# Side-chain swaps in an antibody against a Yinghuangia acyl carrier protein

The only histidine in the target, an acyl carrier protein from Yinghuangia, lies near the end of a helix, just before a loop containing glycine and proline. An antibody Fv was modelled against this corner and altered by a script, each mutant being compared with the best design so far, the template. All structures and binding effects described here were computed, and none was measured.

Target sequence: MNAPFGYEELSSLMKATAGIAADPLEMAANPESSFADFGLDSLGLMAIVAEIEHNYGTPLGPDAENRKSPREFVELVNSQLTSGV

Starting Fv: VH: EVQLQQSGPELVKPGASVKMSCKASGYTFTKFLMHWNKQSHGKSLEWIGYIQPQRGSTGYNHKFKGKATLTVDKSSSTAYMDVRTLTSEDSAVYYCGRTNRIGMDYWGQGTTLTVSS VL: DVLMTQTPLSLPVSLGDQASISCRSSQTVSGPFVPDLFEWYLQKPGQSPKLLIYKASNRASGVPDRFSGSGSGTDFTLKISRVEAEDLGVYYCFQYLKIPDTFGGGTKLEIK

Folding the sequences together gives this model.
């Protein structure tokens, strides 16, 4: 629960950028579900990546938009947010 | 030491285009977003957009879509802004600024663009 | 677009006075997962802007502790506890939660 980016944050971004209402508890309960199972396509995921980069002020590494599941995406984002200034 | 060195002043005619540069040194270019800001004489700062230097992806202020184009050259750690179809309203000082979680912590010295009829 | 309204537009002071500058955003600039994406910049005459405060209340490197930022959501304040000559210039607030990122109109801190 100490990660700076979790399913609540991801759910908020999916709603704000893609208009998708995805329950963060459902994502947590189904860790191998795909973004497509929640209605998010690859273009929508690219928009979420751009929003994270803009709001955190730092580029995410390559392949962020290639993660197919919310769990893989959350893990990738958190690993990259551990880079300090 | 972190430095953003912008290209020199430009005096151009209406209808032309200009491409200005912002060369970064002293840090890993691809680890920071690059923002561009405009300041007309005696006026507030106006945000133009940013570029993500690894992928080249951009976010633009809608007022500058079609007017400004942001690019980077990773091999020279240089950001570029191309401003097209110049009018007197484009006369301003243009600043680059890098950002991470701390905001725009380093700014270039500014490039003065004068569009003279 | 998020409108950033600064008050006052001009703030005449004597050296050593306390100064207070307000910025109000037309929408919240607090994200659900990120602290207030709100900054203060100072532009001294003839210079590029310099970052003073990030995430509403954190002083940037090298910024004296007489500068303090406070506020959240839509209402933000920059205070200078004792104004020095080097503090004169134009202060800008800035939000970057929502594209387009927007600056306030500026507050000029000047000698009476």

Numbering is sequential along each chain. Antibody residues are marked VH or VL, and unmarked residues belong to the target.

## VH asparagine 100 to aspartate and VL aspartate 101 to leucine

This mutant ranked lower than the starting design. VH Asn100, in CDR-H3, had shared a backbone hydrogen bond with Gly57, while VL Asp101, in CDR-L3, had hydrogen-bonded to His54. The mutant could not be placed reliably. Leucine cannot form the histidine bond, but the new VH charge may also have mattered.

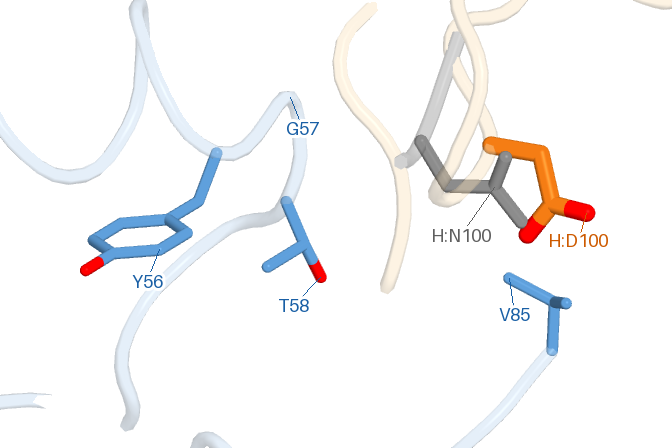
VH asparagine 100 to aspartate near Tyr56, Gly57 and Thr58, with the old side chain gray, the new one orange and target residues blue. Only one of the repeated predictions is pictured each time, with dashes for its possible hydrogen bonds; only those that persist from model to model count as bonds in the text.

## VH asparagine 100 to tyrosine and VL phenylalanine 33 to arginine

The predicted effect was negative. VL Phe33, in CDR-L1, had rested against Glu9, Leu13 and Tyr56. No dependable complex emerged, perhaps because arginine brought charge to this partly nonpolar patch or because tyrosine crowded the target loop.

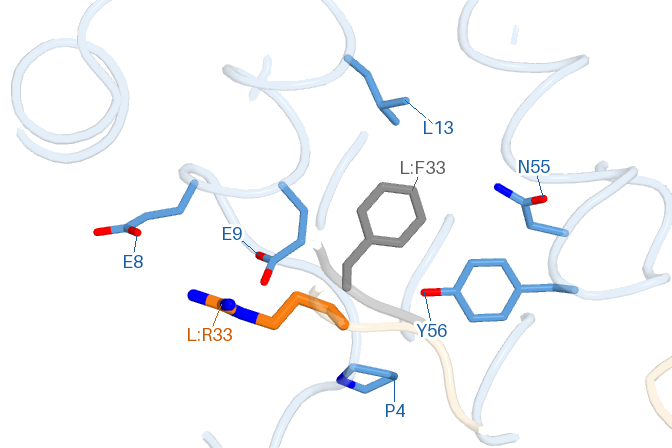
VL phenylalanine 33 to arginine beside Glu9, Leu13 and Tyr56.

## VL lysine 98 to threonine

The ranking was essentially unchanged, and the template was retained. Neither residue at this CDR-L3 position made lasting contact with the target, so the charge appeared dispensable.

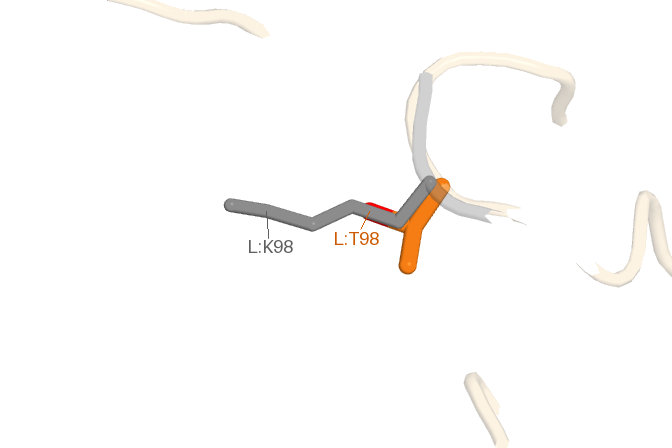
VL lysine 98 to threonine, with no target residue close enough to draw.

## VL phenylalanine 33 to proline

The swap ranked lower. Where phenylalanine had covered Glu9, Leu13 and Tyr56, proline left the binding geometry uncertain. Its short ring offers less reach and restricts the backbone, either of which could have loosened the fit.

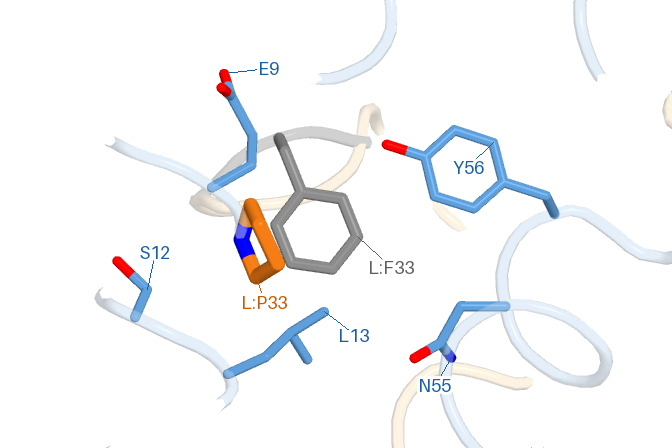
VL phenylalanine 33 to proline near Glu9, Leu13 and Tyr56.

## VH phenylalanine 32 to leucine and VL isoleucine 99 to tyrosine

Together these swaps had a negative predicted effect. VH Phe32, in CDR-H1, had only grazed Pro59, whereas VL Ile99 had leaned on His54. No trustworthy arrangement was found. Tyrosine may have been too bulky beside the histidine, although neither swap was tested alone.

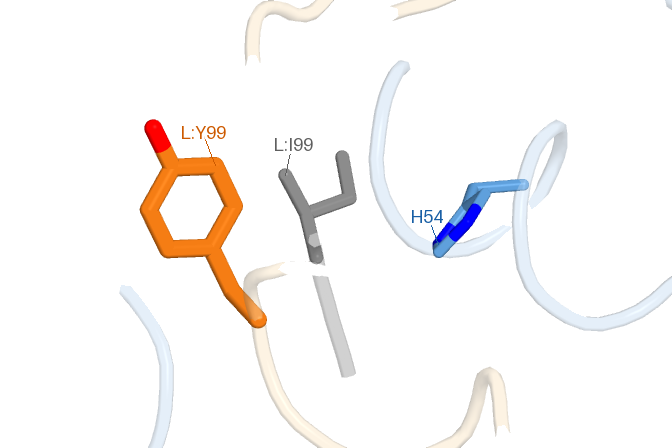
VL isoleucine 99 to tyrosine next to His54.

## VH threonine 99 to serine

This mutant ranked below the template. Threonine, in CDR-H3, had merely brushed Gly57, yet removing its methyl group left the complex poorly defined. So faint a contact did not explain the result.

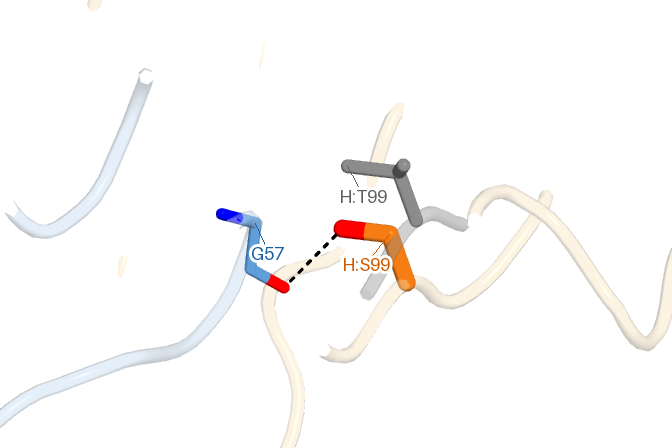
VH threonine 99 to serine beside Gly57.

## VH asparagine 100 to leucine and VH arginine 101 to glutamine

The pair ranked lower and was discarded. VH Arg101 had shared a backbone hydrogen bond with Tyr56, bonded to the backbones of Leu81 and Ser83, and lain against Leu81. The mutant's position was unresolved. Shorter, neutral glutamine might not span these contacts, and leucine might have disturbed the neighbouring bond to Gly57.

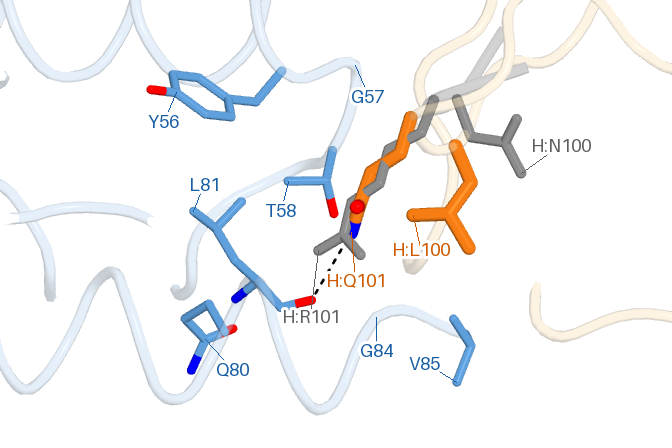
VH asparagine 100 to leucine and arginine 101 to glutamine near Tyr56, Gly57 and Leu81.

## VH phenylalanine 32 to histidine and VH threonine 99 to serine

This combination ranked higher and became the template. VH Ser99 settled against Gly57 and hydrogen-bonded to its backbone, which threonine had not done. VH His32 stayed in marginal contact with Pro59 and also skimmed Val85, while VL Pro35 picked up Asn2.

Glycine leaves its backbone accessible to a small hydroxyl group. Serine alone had ranked lower, however, so its new bond apparently depended on the accompanying histidine. Whether histidine would have helped alone remained unknown.

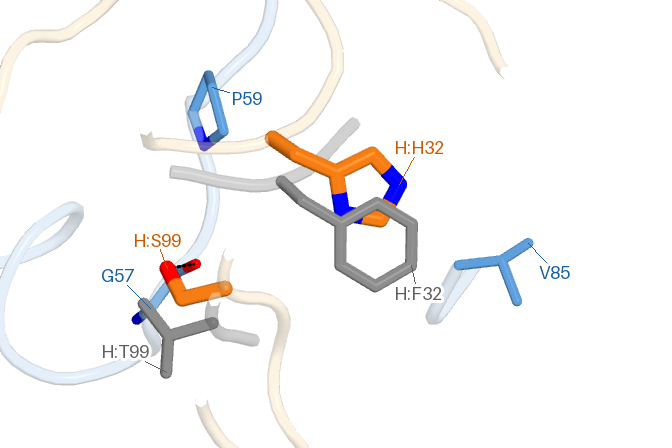
VH phenylalanine 32 to histidine and threonine 99 to serine with Gly57, Pro59 and Val85.

## VL tyrosine 96 to arginine

The predicted effect was positive, and the swap was carried forward. Tyrosine, in CDR-L3, had lain against Asn55, whereas arginine hydrogen-bonded to that residue's backbone. Carbonyl groups at a helix end often lack partners, which probably suited a long, positively charged donor. Elsewhere, VH Gln54 gained contact with Pro59, and VL Pro35 left Asn2.

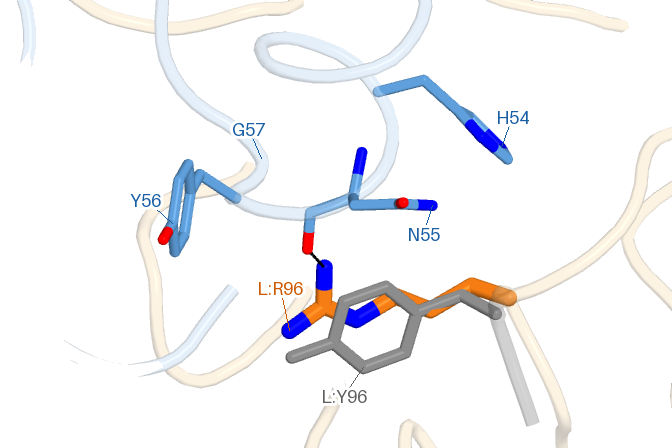
VL tyrosine 96 to arginine beside His54, Asn55, Tyr56 and Gly57.

## VH proline 53 to leucine and VL aspartate 101 to glutamine

The mutant ranked far lower. VH Pro53, in CDR-H2, had made only glancing contact with Pro59, while VL Asp101 had both touched and hydrogen-bonded to His54. No credible complex was obtained. Glutamine altered the length and charge of the histidine's partner, and losing proline may have relaxed CDR-H2.

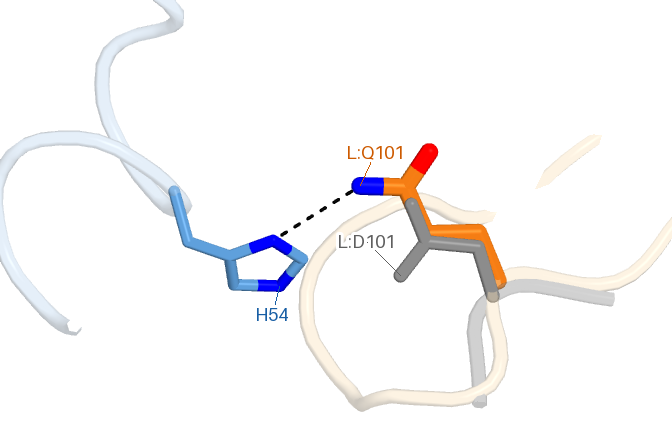
VL aspartate 101 to glutamine next to His54.

## VH glutamine 54 to serine and VL arginine 96 to glutamine

These swaps ranked lower than the template, and the Fv bound differently in the model. VH Gln54 had reached Pro59 and Gly61, but serine found no stable partner. VL Gln96 lay against Lys15 and made backbone-mediated hydrogen bonds with Ser12 and Lys15, in place of arginine's bond to Asn55. Shortening both side chains may have released the original site.

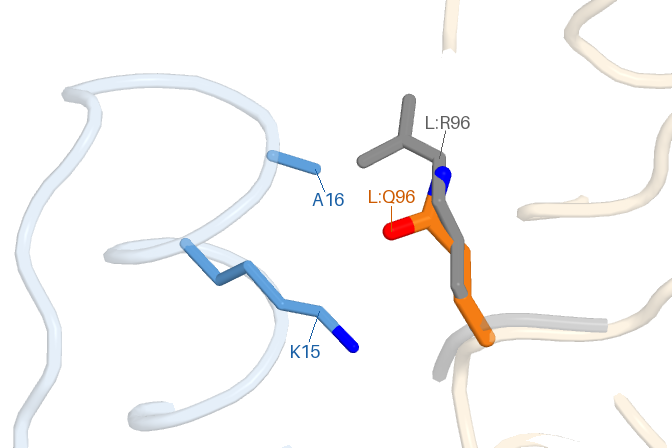
VL arginine 96 to glutamine near Lys15 and Ala16, with the earlier binder laid onto the new pose.

## VH leucine 33 to phenylalanine and VH arginine 101 to methionine

The predicted effect was strongly negative. VH Phe33, in CDR-H1, kept leucine's contacts with Gly57, Thr58 and Pro59 and added Glu53. VH Met101 touched Thr58 and Leu81, but lost arginine's bond to the Leu81 backbone, and its own backbone bond shifted from Tyr56 to Gly57.

VH Ile102 gained Val85, and VL Leu37 and VL Arg96 gained Gly57. Meanwhile, VH Tyr50 left His54, VH Gln54 left Pro59, and VH Ser99 lost its Gly57 bond. The new contacts seemingly failed to compensate, though either swap could have caused the rearrangement.

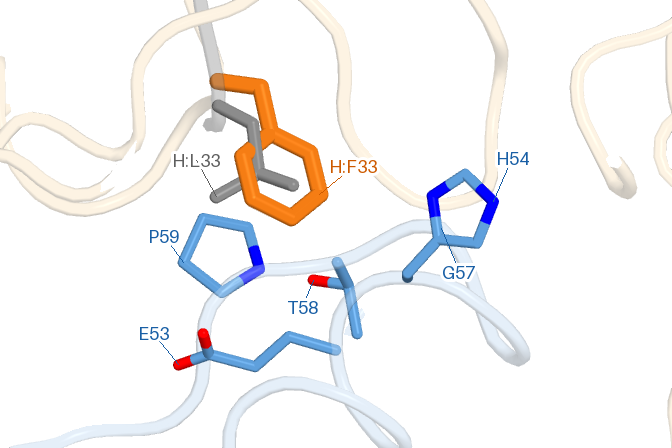
VH leucine 33 to phenylalanine among Glu53, Gly57, Thr58 and Pro59.

## VL aspartate 101 to glutamate

This swap ranked far below the template. Aspartate had hydrogen-bonded to His54, whereas glutamate gave no well-defined complex. Because the charge was preserved, the extra methylene was the likely problem, suggesting a closely spaced interaction. The leucine and glutamine mutants were consistent with this reading.

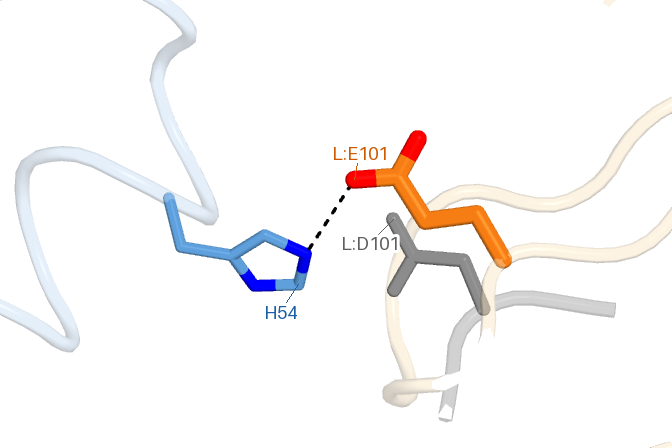
VL aspartate 101 to glutamate beside His54.

## VH tyrosine 50 to glutamine

A large negative effect was predicted. The tyrosine, in CDR-H2, had rested against His54, and without it the Fv could not be positioned with confidence. Flexible glutamine presumably could not replace a flat aromatic surface beside the histidine ring.

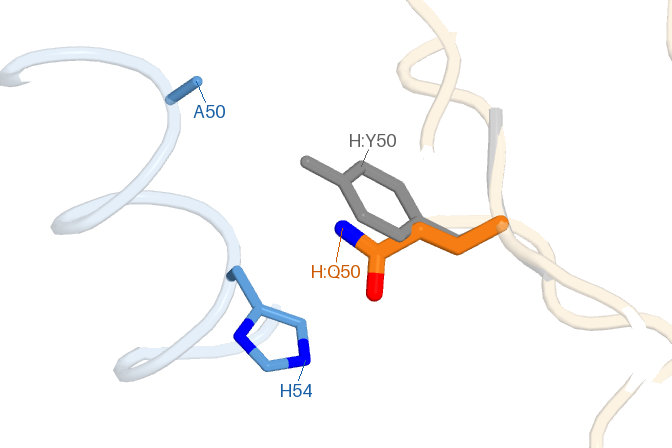
VH tyrosine 50 to glutamine near Ala50 and His54.

## VH tyrosine 50 to glycine

The mutant ranked much lower. The Fv adopted another pose, in which this position had left His54 and only skimmed Leu43. Together with the glutamine result, this suggested that the ring helped to hold the Fv at the histidine.

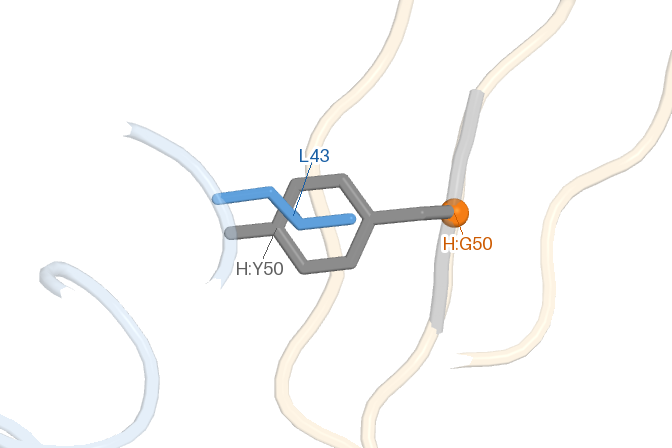
VH tyrosine 50 to glycine near Leu43, with the earlier binder laid onto the new pose.

## VL phenylalanine 33 to isoleucine and VL phenylalanine 38 to leucine

The pair ranked higher and was adopted. In the template, VL Phe33 had come to lie against Glu9 and Ser12, with backbone hydrogen bonds to Asn2. Isoleucine instead nestled among Phe5, Glu9, Leu13, Ile52, Asn55 and Tyr56. VH Pro53 also closed on Pro59 and VL Pro32 on Ser12, while VL Pro35 lost contact with Met1.

A branched, nonpolar side chain plausibly fitted this largely hydrophobic patch better than a broad ring, proline or arginine. VL residue 38 had no persistent target contact in either form, but leucine could have reshaped CDR-L1, so the credit could not be divided.

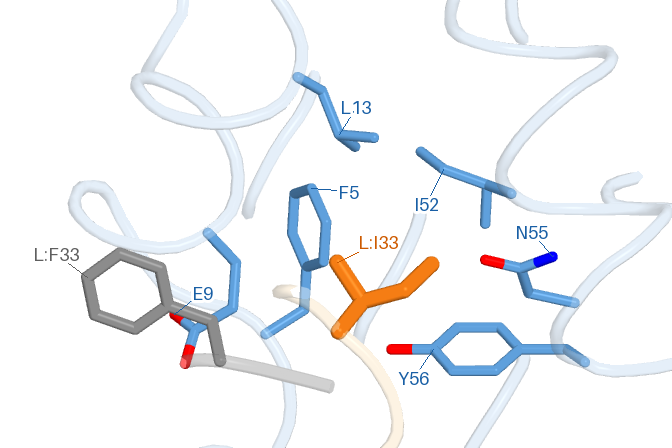
VL phenylalanine 33 to isoleucine among Phe5, Leu13, Ile52 and Tyr56.

## The resulting design

This last template was the best overall, carrying VH His32 and Ser99 with VL Ile33, Leu38 and Arg96. It ranked far higher than the starting Fv, although confidence in its predicted interface was only moderate.

Final Fv: VH: EVQLQQSGPELVKPGASVKMSCKASGYTFTKHLMHWNKQSHGKSLEWIGYIQPQRGSTGYNHKFKGKATLTVDKSSSTAYMDVRTLTSEDSAVYYCGRSNRIGMDYWGQGTTLTVSS VL: DVLMTQTPLSLPVSLGDQASISCRSSQTVSGPIVPDLLEWYLQKPGQSPKLLIYKASNRASGVPDRFSGSGSGTDFTLKISRVEAEDLGVYYCFQRLKIPDTFGGGTKLEIK

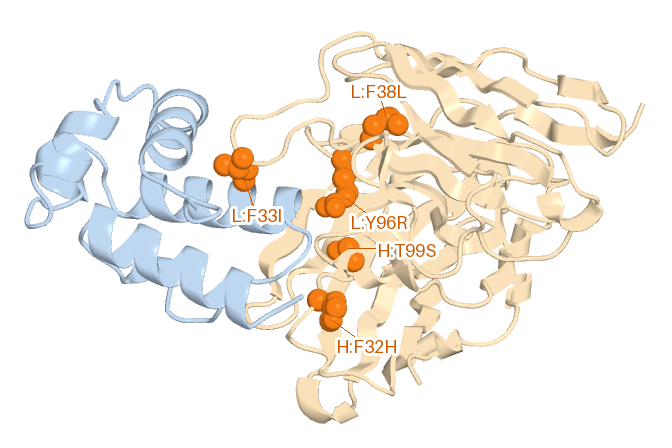
The final complex, with the target pale blue, the Fv pale orange and the side chains that differ from the start as orange spheres.

## What the target favored

The predictions favored surrounding His54 with an aromatic ring at VH 50, a short acid at VL 101 and an aliphatic side chain at VL 99. The first two had the firmest support, since single swaps there ranked far lower.

Along the helix end and loop, they favored partners for the target's backbone: VL Arg96 for Asn55, VH Arg101 for Tyr56, and VH Ser99 for Gly57, the last only when accompanied by VH His32. VH Leu33 and Gln54 covered Pro59, while VH Arg55 formed salt bridges with Glu53 and Glu65 but was never varied. The patch around Phe5, Leu13, Ile52 and Tyr56 was best served by branched, nonpolar VL Ile33, introduced with VL Leu38.

The changes to avoid were removing the VH Tyr50 ring, lengthening VL Asp101 and placing proline at VL 33. Replacing VH Asn100, VH Arg101 or VL Ile99 was also disfavored, although that evidence came only from paired swaps.